A phenylalanine in a loop, with a leucine-lined patch and two arginines nearby, marks this site on a pyridine nucleotide-disulphide oxidoreductase dimerisation domain-containing protein from Pseudomonadota. The binder is a nanobody. All structures and outcomes here are computed from models of the interface, not measured.

Target: MATVGLTEAEAIEQGFSVDTRELDLENVPRALVNFDTGGFIKLVAERDSGRLLGVQAVAGEAGELIQTAVMALRARMTVHDIANELFPYLTMVEGLKLCAQTFTKDVTQLSCCAG

Starting nanobody: QVQLQESGGGLVQAGGSLTLSCAVSGLIDSVEAVGWFRQAPGKEREFVAAIFWRTGKPYYTDSVKGRFTISRDNAKNTVFLQMNSLKPEDTAVYYCAATTELLPVPELTAERFDYWGQGTQVTVSS

Computed backbone of the complex, before any changes:
């Protein structure tokens, strides 16, 4: 498990109005290709602004995926910024983009291609 | 770069009150929290209180809860620590500090704060 920033509970404790999305890895194409879908990616955001407050991931290559989340937090990106950013296709890190898209889309509507 | 300057320290009798001020300047938009730390002679610097910049939510260590209040002004450039019901064990050098990281409460430790003031002495006599 890899984590950066605040959990949902920690963000609530700090006084944020919080919105979260959790994407099971069965919805991440790279995990399907690897036959390794046990896990999830969770984004914690401020409800009104969409500012990313934290990421928790249980996944293969979670350390590499979480490093992208570190940079997104440092840059003060929103989940809408992440959902619209260019991510390399068929990678575990693409799961960050896919999870961010579920703030406005149902999981059945996720993009099949990066960019 | 964030600059911090404390003021308001001094000598006060036990049971008394004192207000510390911290002027915050520089890249204020990058600040996520401002806190107060204190260091008594022969001891390590310890967390006292913090205010989370975006939400204004305060947090206090247990030993000062109910006695100390952290706040910021309407212009959001000055942080105050109002200390009431002071005890001799509150005697220390008090430091204002800032972090640019979103930190959960257990991680509000001195090594996670990047910018520091010079400190102000608070002495509580019995």
């Amino acid at each position: 498990m890899a984590t950066v920033g605040l959990t949902e509970a920690e963000a609530i404790e700090q006084g944020f109005s919080v919105d979260t999305r959790e994407l099971d890895l069965e919805n991440v194409p790279r995990a399907l290709v690897n036959f390794d879908t046990g896990g999830f990616i969770k984004l914690v955001a401020e409800r009104d602004s969409g500012r990313l407050l934290g990421v928790q991931a249980v996944a293969g290559e979670a350390g590499e995926l979480i490093q992208t989340a570190v940079m997104a937090l440092r840059a003060r990106m929103t989940v809408h910024d992440i959902a619209n950013e260019l991510f390399p296709y068929l990678t575990m890190v693409e799961g960050l983009k896919l999870c961010a898209q579920t703030f406005t889309k149902d999981v059945t509507q996720l993009s099949c291609c990066a960019g | 770069q964030v600059q911090l300057q404390e003021s308001g320290g001094g000598l006060v009798q036990a049971g008394g009150s004192l207000t510390l001020s911290c002027a915050v300047s520089g890249l204020i938009d990058s600040v996520e929290a401002v806190g107060w730390f204190r260091q008594a002679p022969g001891k390590e610097r310890e967390f006292v209180a913090a205010i989370f910049w975006r939400t204004g939510k305060p947090y206090y260590t247990d030993s000062v809860k109910g006695r100390f209040t952290i706040s910021r002004d309407n212009a959001k450039n000055t942080v105050f620590l109002q200390m009431n019901s002071l005890k001799p064990e509150d005697t220390a050098v008090y430091y204002c500090a800032a972090t640019t990281e979103l930190l959960p409460v257990p991680e509000l430790t001195a090594e996670r704060f990047d910018y520091w003031g010079q400190g102000t002495q608070v002495t509580v006599s019995s």

Numbering runs sequentially along each chain, with no antibody scheme. Every replacement is made in the nanobody and judged against the working design, the best so far, which at first is the starting sequence.

Should we expect D29W+L102K to boost binding? D29 in CDR1 has no steady partner, while L102 in CDR3 rests against target L6, F16 and L53.

Prediction: No, expect a steep decline. The model finds no reliable way to dock this design. A charged lysine probably suits the greasy patch poorly, though the tryptophan may contribute.

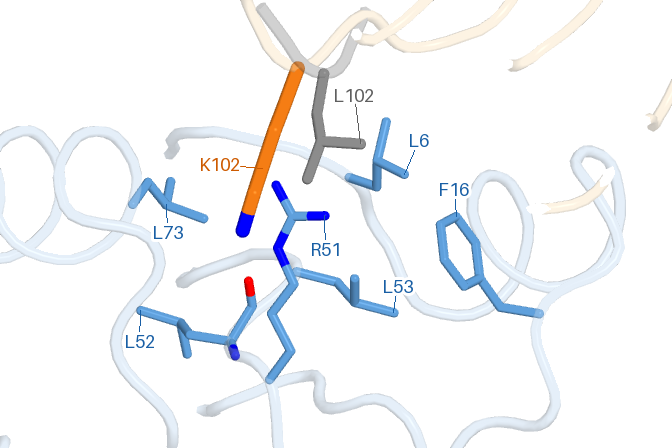
L102K laid onto the earlier pose beside target L6, F16 and L53, with the old side chain gray, the new one orange and the target blue. Each close-up shows one of several predicted models, with close polar atoms joined by dashes; the text counts only contacts that most of the models share.

Does the nanobody bind better with L102R alone, replacing that same leucine?

Prediction: No, far worse. Again no convincing complex forms, so this position is enough to upset the interface. Arginine would bring a positive charge among hydrophobic side chains and close to target R51.

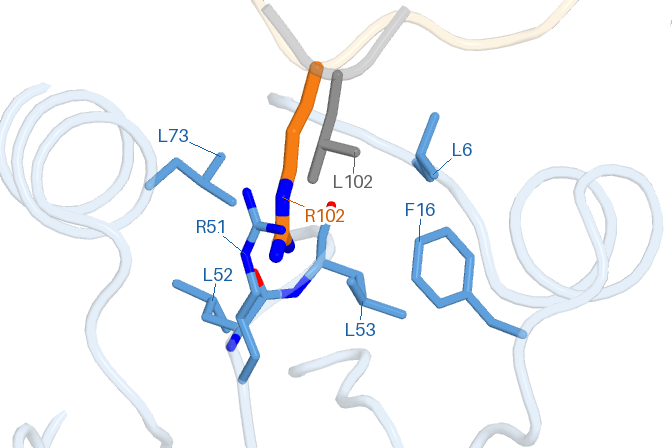
L102R overlaid on the earlier pose, near target L6, F16, R51 and L53.

Would L102P+L103H tighten or loosen the grip? Next to L102 in CDR3, L103 hydrogen-bonds through its backbone to target Q14.

Prediction: Loosen it. H103 keeps that bond, and P102 still meets target L6 and F16 but misses L53. Despite some new contacts elsewhere, the links from S30 and E32 to target R76 disappear. Proline may be too short to fill the patch.

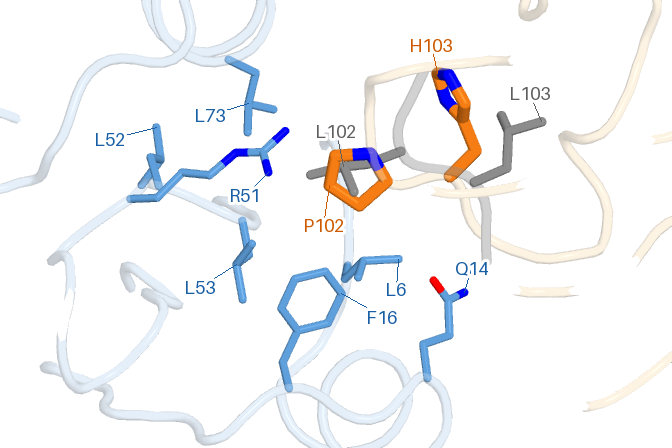
L102P+L103H with target L6, Q14, F16 and L53.

Does S30N+F52Y strengthen binding? The backbone of S30 in CDR1 bonds to target R76, and F52 in CDR2 leans on target Q14.

Prediction: No, binding weakens. N30 keeps the backbone bond, and Y52 adds a hydrogen bond to Q14 while still lying against it. The contacts do not explain the loss.

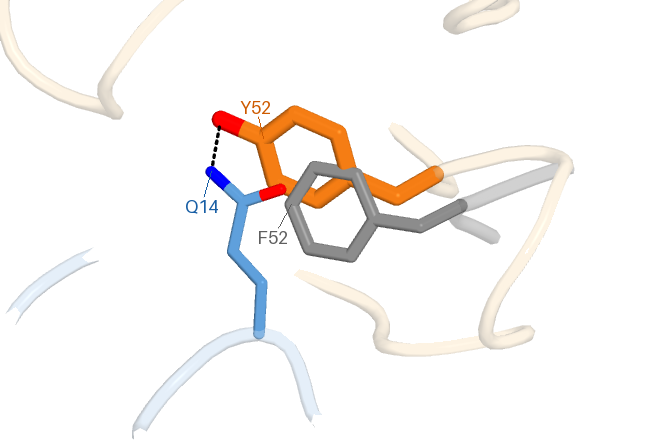
F52Y beside target Q14.

How does F52L+V105T affect recognition of the target? F52 lies against target Q14, and V105 in CDR3 only grazes target E13 and Q14.

Prediction: Recognition suffers. L52 still meets Q14, but T105 has no lasting contact. Nanobody T55 also loses its bond to the Q14 backbone and its contact with target G15 and F16, which may account for the decline.

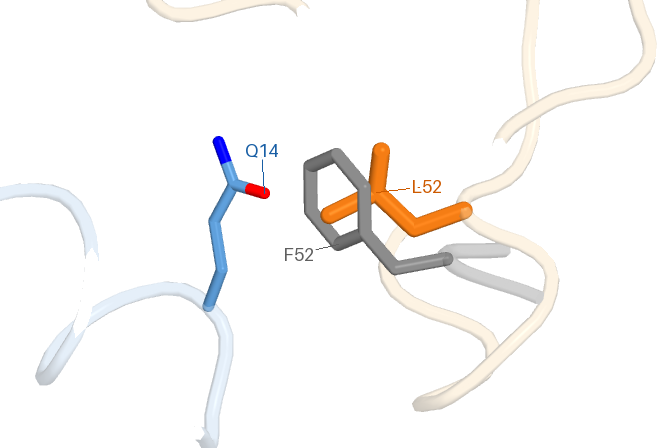
F52L next to target Q14.

Is a boost likely from T100Q? This CDR3 threonine just brushes target R76.

Prediction: No, expect little change. The longer glutamine also just brushes R76, apparently finding nothing more to hold.

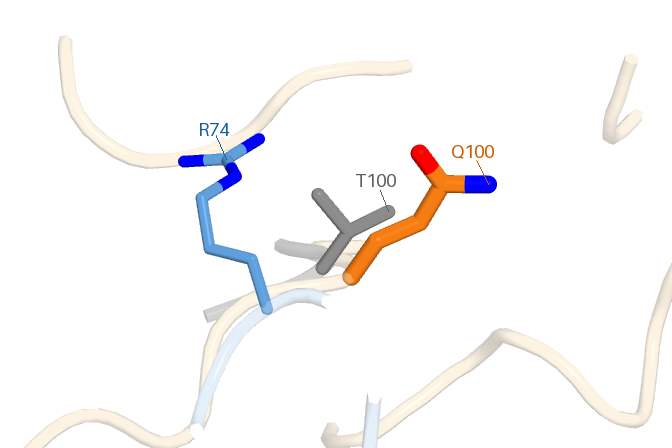
T100Q near target R74.

Is binding better with Y59S+L102Q? Y59 in CDR2 has no regular partner, while L102 covers target L6, F16 and L53.

Prediction: No, much worse, with no dependable pose. Glutamine is uncharged, so if it is responsible, polarity alone may be enough to spoil the patch.

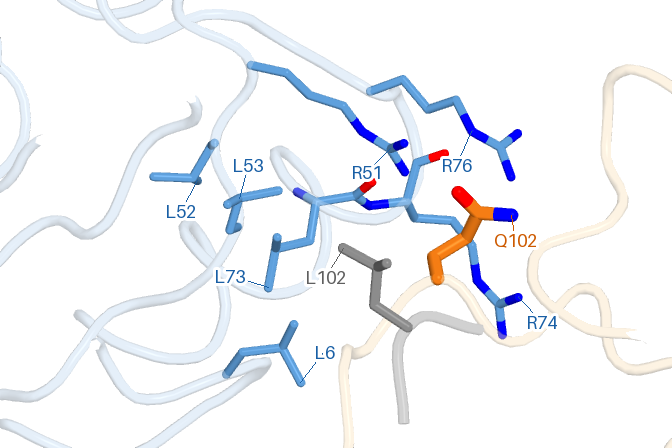
L102Q laid onto the earlier pose, near target L6, R51 and L53.

Would Y59V, replacing that unengaged tyrosine alone, tighten or loosen the hold?

Prediction: Neither, most likely. Valine makes no steady contact either. The ring seems dispensable at this stage, which points to L102Q as the main trouble in the previous design.

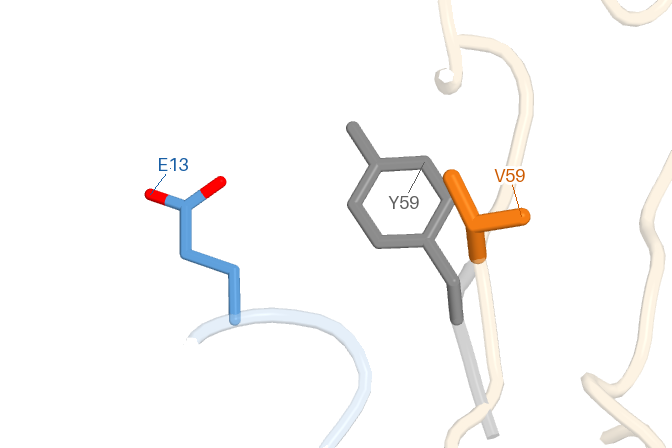
Y59V near target E13.

Does S30K+V105L make binding stronger? S30 offers its backbone to target R76, and V105 skims target E13 and Q14.

Prediction: No, weaker. K30 keeps the bond and lies along R76, placing two positive charges together, a plausible cost. L105 merely grazes E13. Nanobody L102 gains contact with target R51, but T55 slips off target F16 and P104 off target E10.

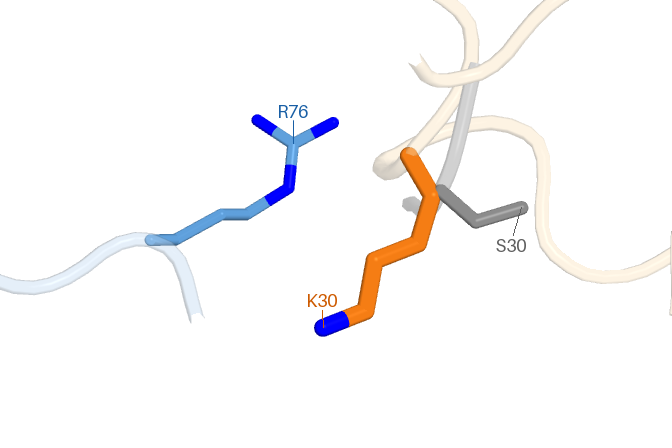
S30K beside target R76.

What does P104F+V105L do to recognition? P104 in CDR3 nestles against target L6 and E10, with V105 at the fringe.

Prediction: Recognition suffers badly, and the model cannot place the nanobody with confidence. V105L still allowed docking in the previous design, so suspicion falls on phenylalanine, which is bulkier than proline and lacks its backbone constraint.

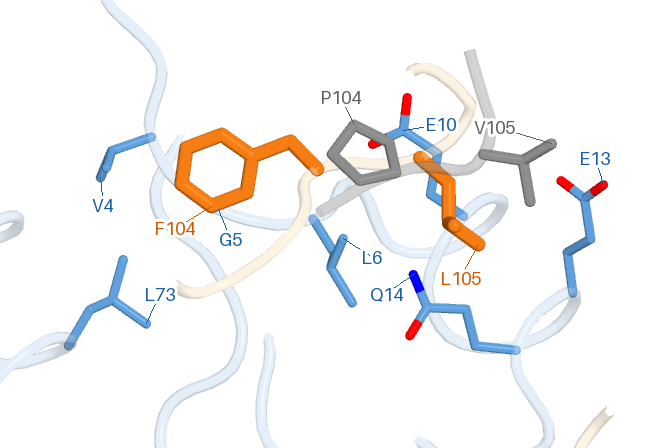
P104F+V105L overlaid on the earlier pose, with target L6, E10, E13 and Q14.

Should we expect a boost from R54E? R54 in CDR2 lies against target F16 and forms a salt bridge with target E46.

Prediction: Yes, a boost is likely. E54 stays on F16 and pairs with target R51 instead, while the backbone of nanobody D29 gains a bond to target R76. Removing a positive charge near these arginines probably helps. R54E joins the working design.

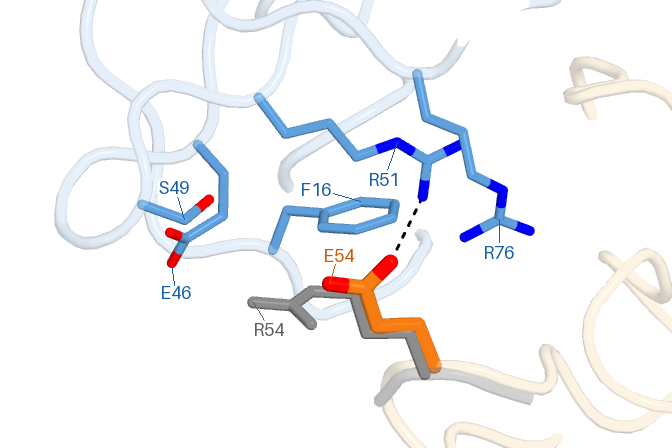
R54E among target F16, E46, R51 and R76.

Does the nanobody bind better with F52Y+P104H? F52 contacts target Q14, and P104 contacts target L6 and E10.

Prediction: No, far worse. Y52 hydrogen-bonds to Q14, H104 to E10, and nanobody Y59 to the target E13 backbone, yet H104 no longer reaches L6. The new polar bonds may not repay the loss of proline's fit.

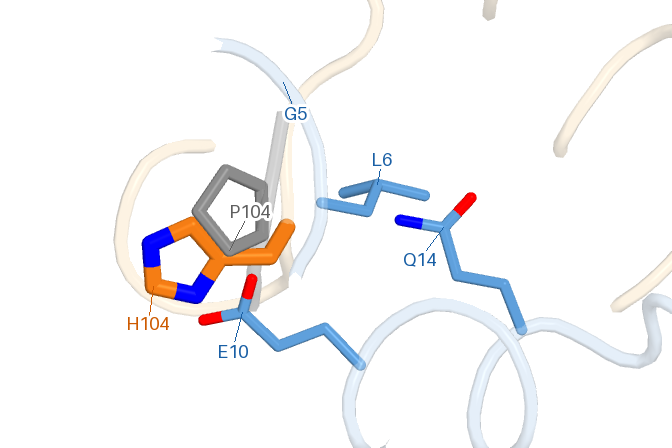
P104H with target L6, E10 and Q14.

Would F52W+L102K tighten or loosen the grip? The residues replaced sit on target Q14 and on the L6, F16 and L53 patch, respectively.

Prediction: Loosen it greatly. No trustworthy pose emerges. This matches the earlier polar replacements of L102, so little can be inferred about the tryptophan.

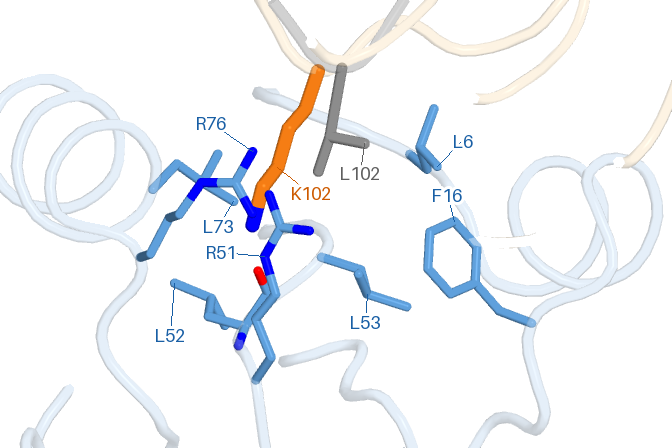
L102K laid onto the earlier pose, among target L6, F16, R51 and L53.

Does F52I+E101F strengthen binding? F52 touches target Q14, while E101 in CDR3 has no stable partner.

Prediction: Yes, it does. I52 reaches both Q14 and target F16, and F101 settles against target R74. Nanobody Y59 now hydrogen-bonds to target E13, and the T100 backbone to R74. Broader nonpolar contact is a likely reason, though neither replacement can be credited alone. Both enter the working design.

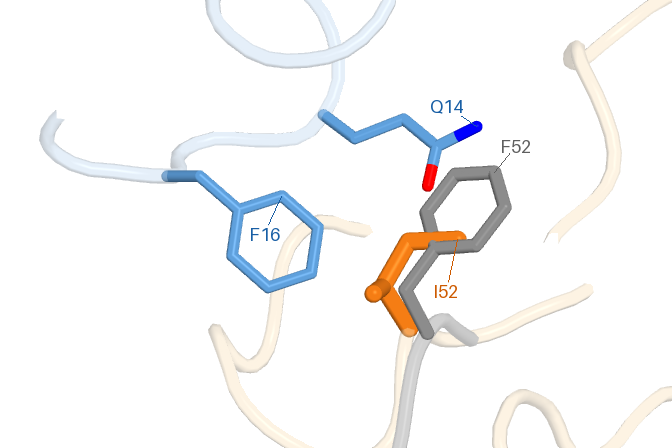
F52I with target Q14 and F16.

How does recognition respond to T55N? This CDR2 threonine bonds to the backbone of target Q14 and fits against Q14, G15 and F16.

Prediction: Recognition suffers severely. Asparagine keeps the hydrogen bond but loses the close packing, and nanobody I52 comes away from Q14 and F16 too. Threonine's branched shape and methyl group probably keep this corner snug.

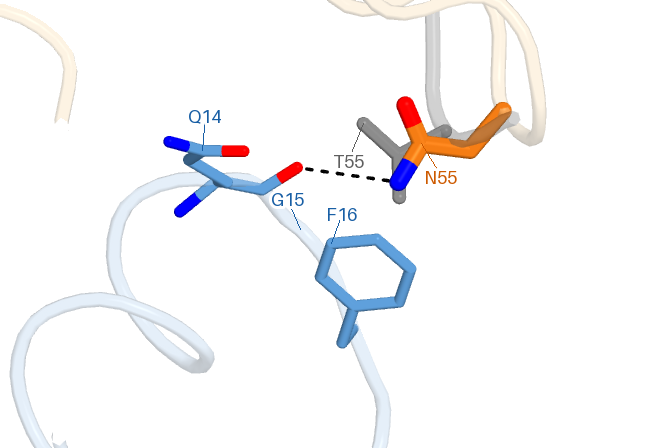
T55N beside target Q14, G15 and F16.

Should V31I+E54F boost binding? V31 in CDR1 lightly touches target R76, while E54 meets target F16 and pairs with target R51.

Prediction: No, expect about the same. F54 gives up both contacts and lies on R76, to which the backbones of I31 and S30 now bond. Nanobody Y59 loses its bond to the target E13 side chain. Gains and losses seem to balance, so the salt bridge is not indispensable. The working design keeps V31 and E54.

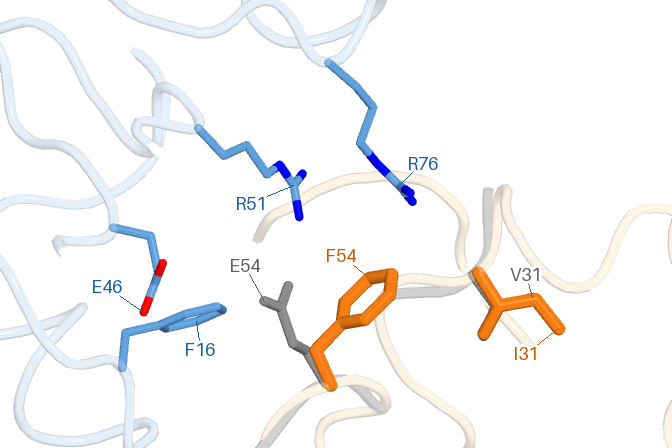
V31I+E54F with target F16, R51 and R76.

Is binding better with E32D+L103F? E32 in CDR1 forms salt bridges with target R51 and R76, and the L103 backbone bonds to target Q14.

Prediction: Yes, better. D32 and F103 preserve those links. Nanobody F101 spreads onto target V4 and L73, and S30 bonds to R76, although T100 releases target R74. The benefit may be indirect, through better seating of the loops, and cannot be assigned to either replacement. The working design takes both.

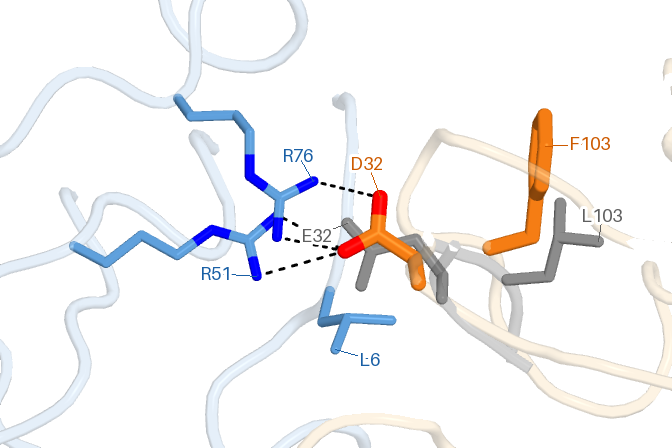
E32D+L103F with target L6, R51 and R76.

Would E54W+P104L tighten or loosen the hold? E54 touches target F16 and pairs with R51, close to the like-charged target E46. P104 sits on target L6 and E10.

Prediction: Loosen it sharply. W54 finds no steady contact. L104 keeps proline's partners, but nanobody F101 leaves target V4, V105 leaves target Q14, and Y59 loses its bond to the target E13 backbone. Both the lost anchor at 54 and a reshaped CDR3 could contribute.

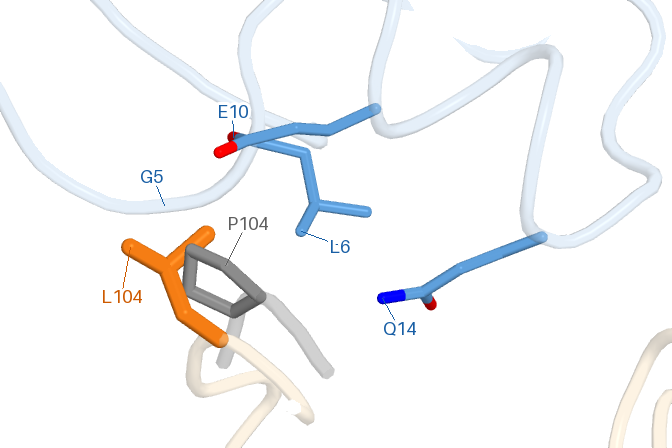
P104L beside target L6, E10 and Q14.

The best design overall carries E32D+F52I+R54E+E101F+L103F. It is predicted to bind far better than the starting nanobody, with a confidently modelled interface.

Final nanobody: QVQLQESGGGLVQAGGSLTLSCAVSGLIDSVDAVGWFRQAPGKEREFVAAIIWETGKPYYTDSVKGRFTISRDNAKNTVFLQMNSLKPEDTAVYYCAATTFLFPVPELTAERFDYWGQGTQVTVSS

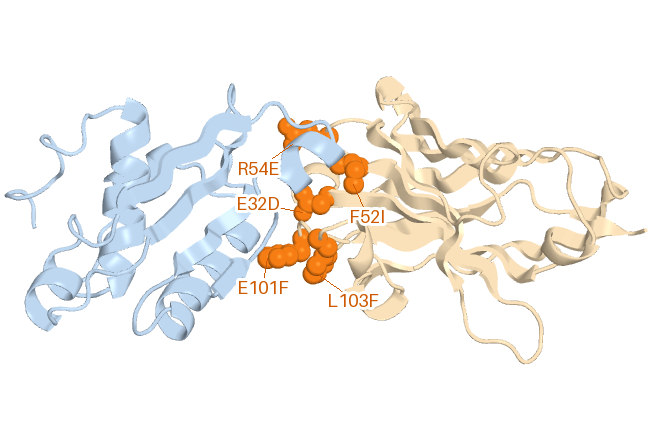
The final complex, with the target pale blue, the nanobody pale orange and the side chains that differ from the start as orange spheres.

For this target, the predictions favor a hydrophobic core in CDR3: leucine at 102 against target L6, F16 and L53, proline at 104 against L6 and E10, and phenylalanine at 101 across V4, V70, L73 and R74. Position 103 binds target Q14 through its backbone. In CDR2, they favor threonine at 55 and isoleucine at 52 against the target's Q14 to F16 stretch, with K57 and Y59 bonding to target E13. The support for I52, F101, D32 and F103 comes only from paired replacements.

Near target R51 and R76, the models favor acidic side chains at 32 and 54, backed by backbone bonds from 29 and 30, although phenylalanine at 54 is tolerated alongside V31I. They argue against polar or charged residues at 102, asparagine at 55, positive charge at 54 and probably 30, and replacing P104, which fares badly in every pairing tried. In these predictions, an added hydrogen bond is no guarantee of a gain, especially when it costs close packing.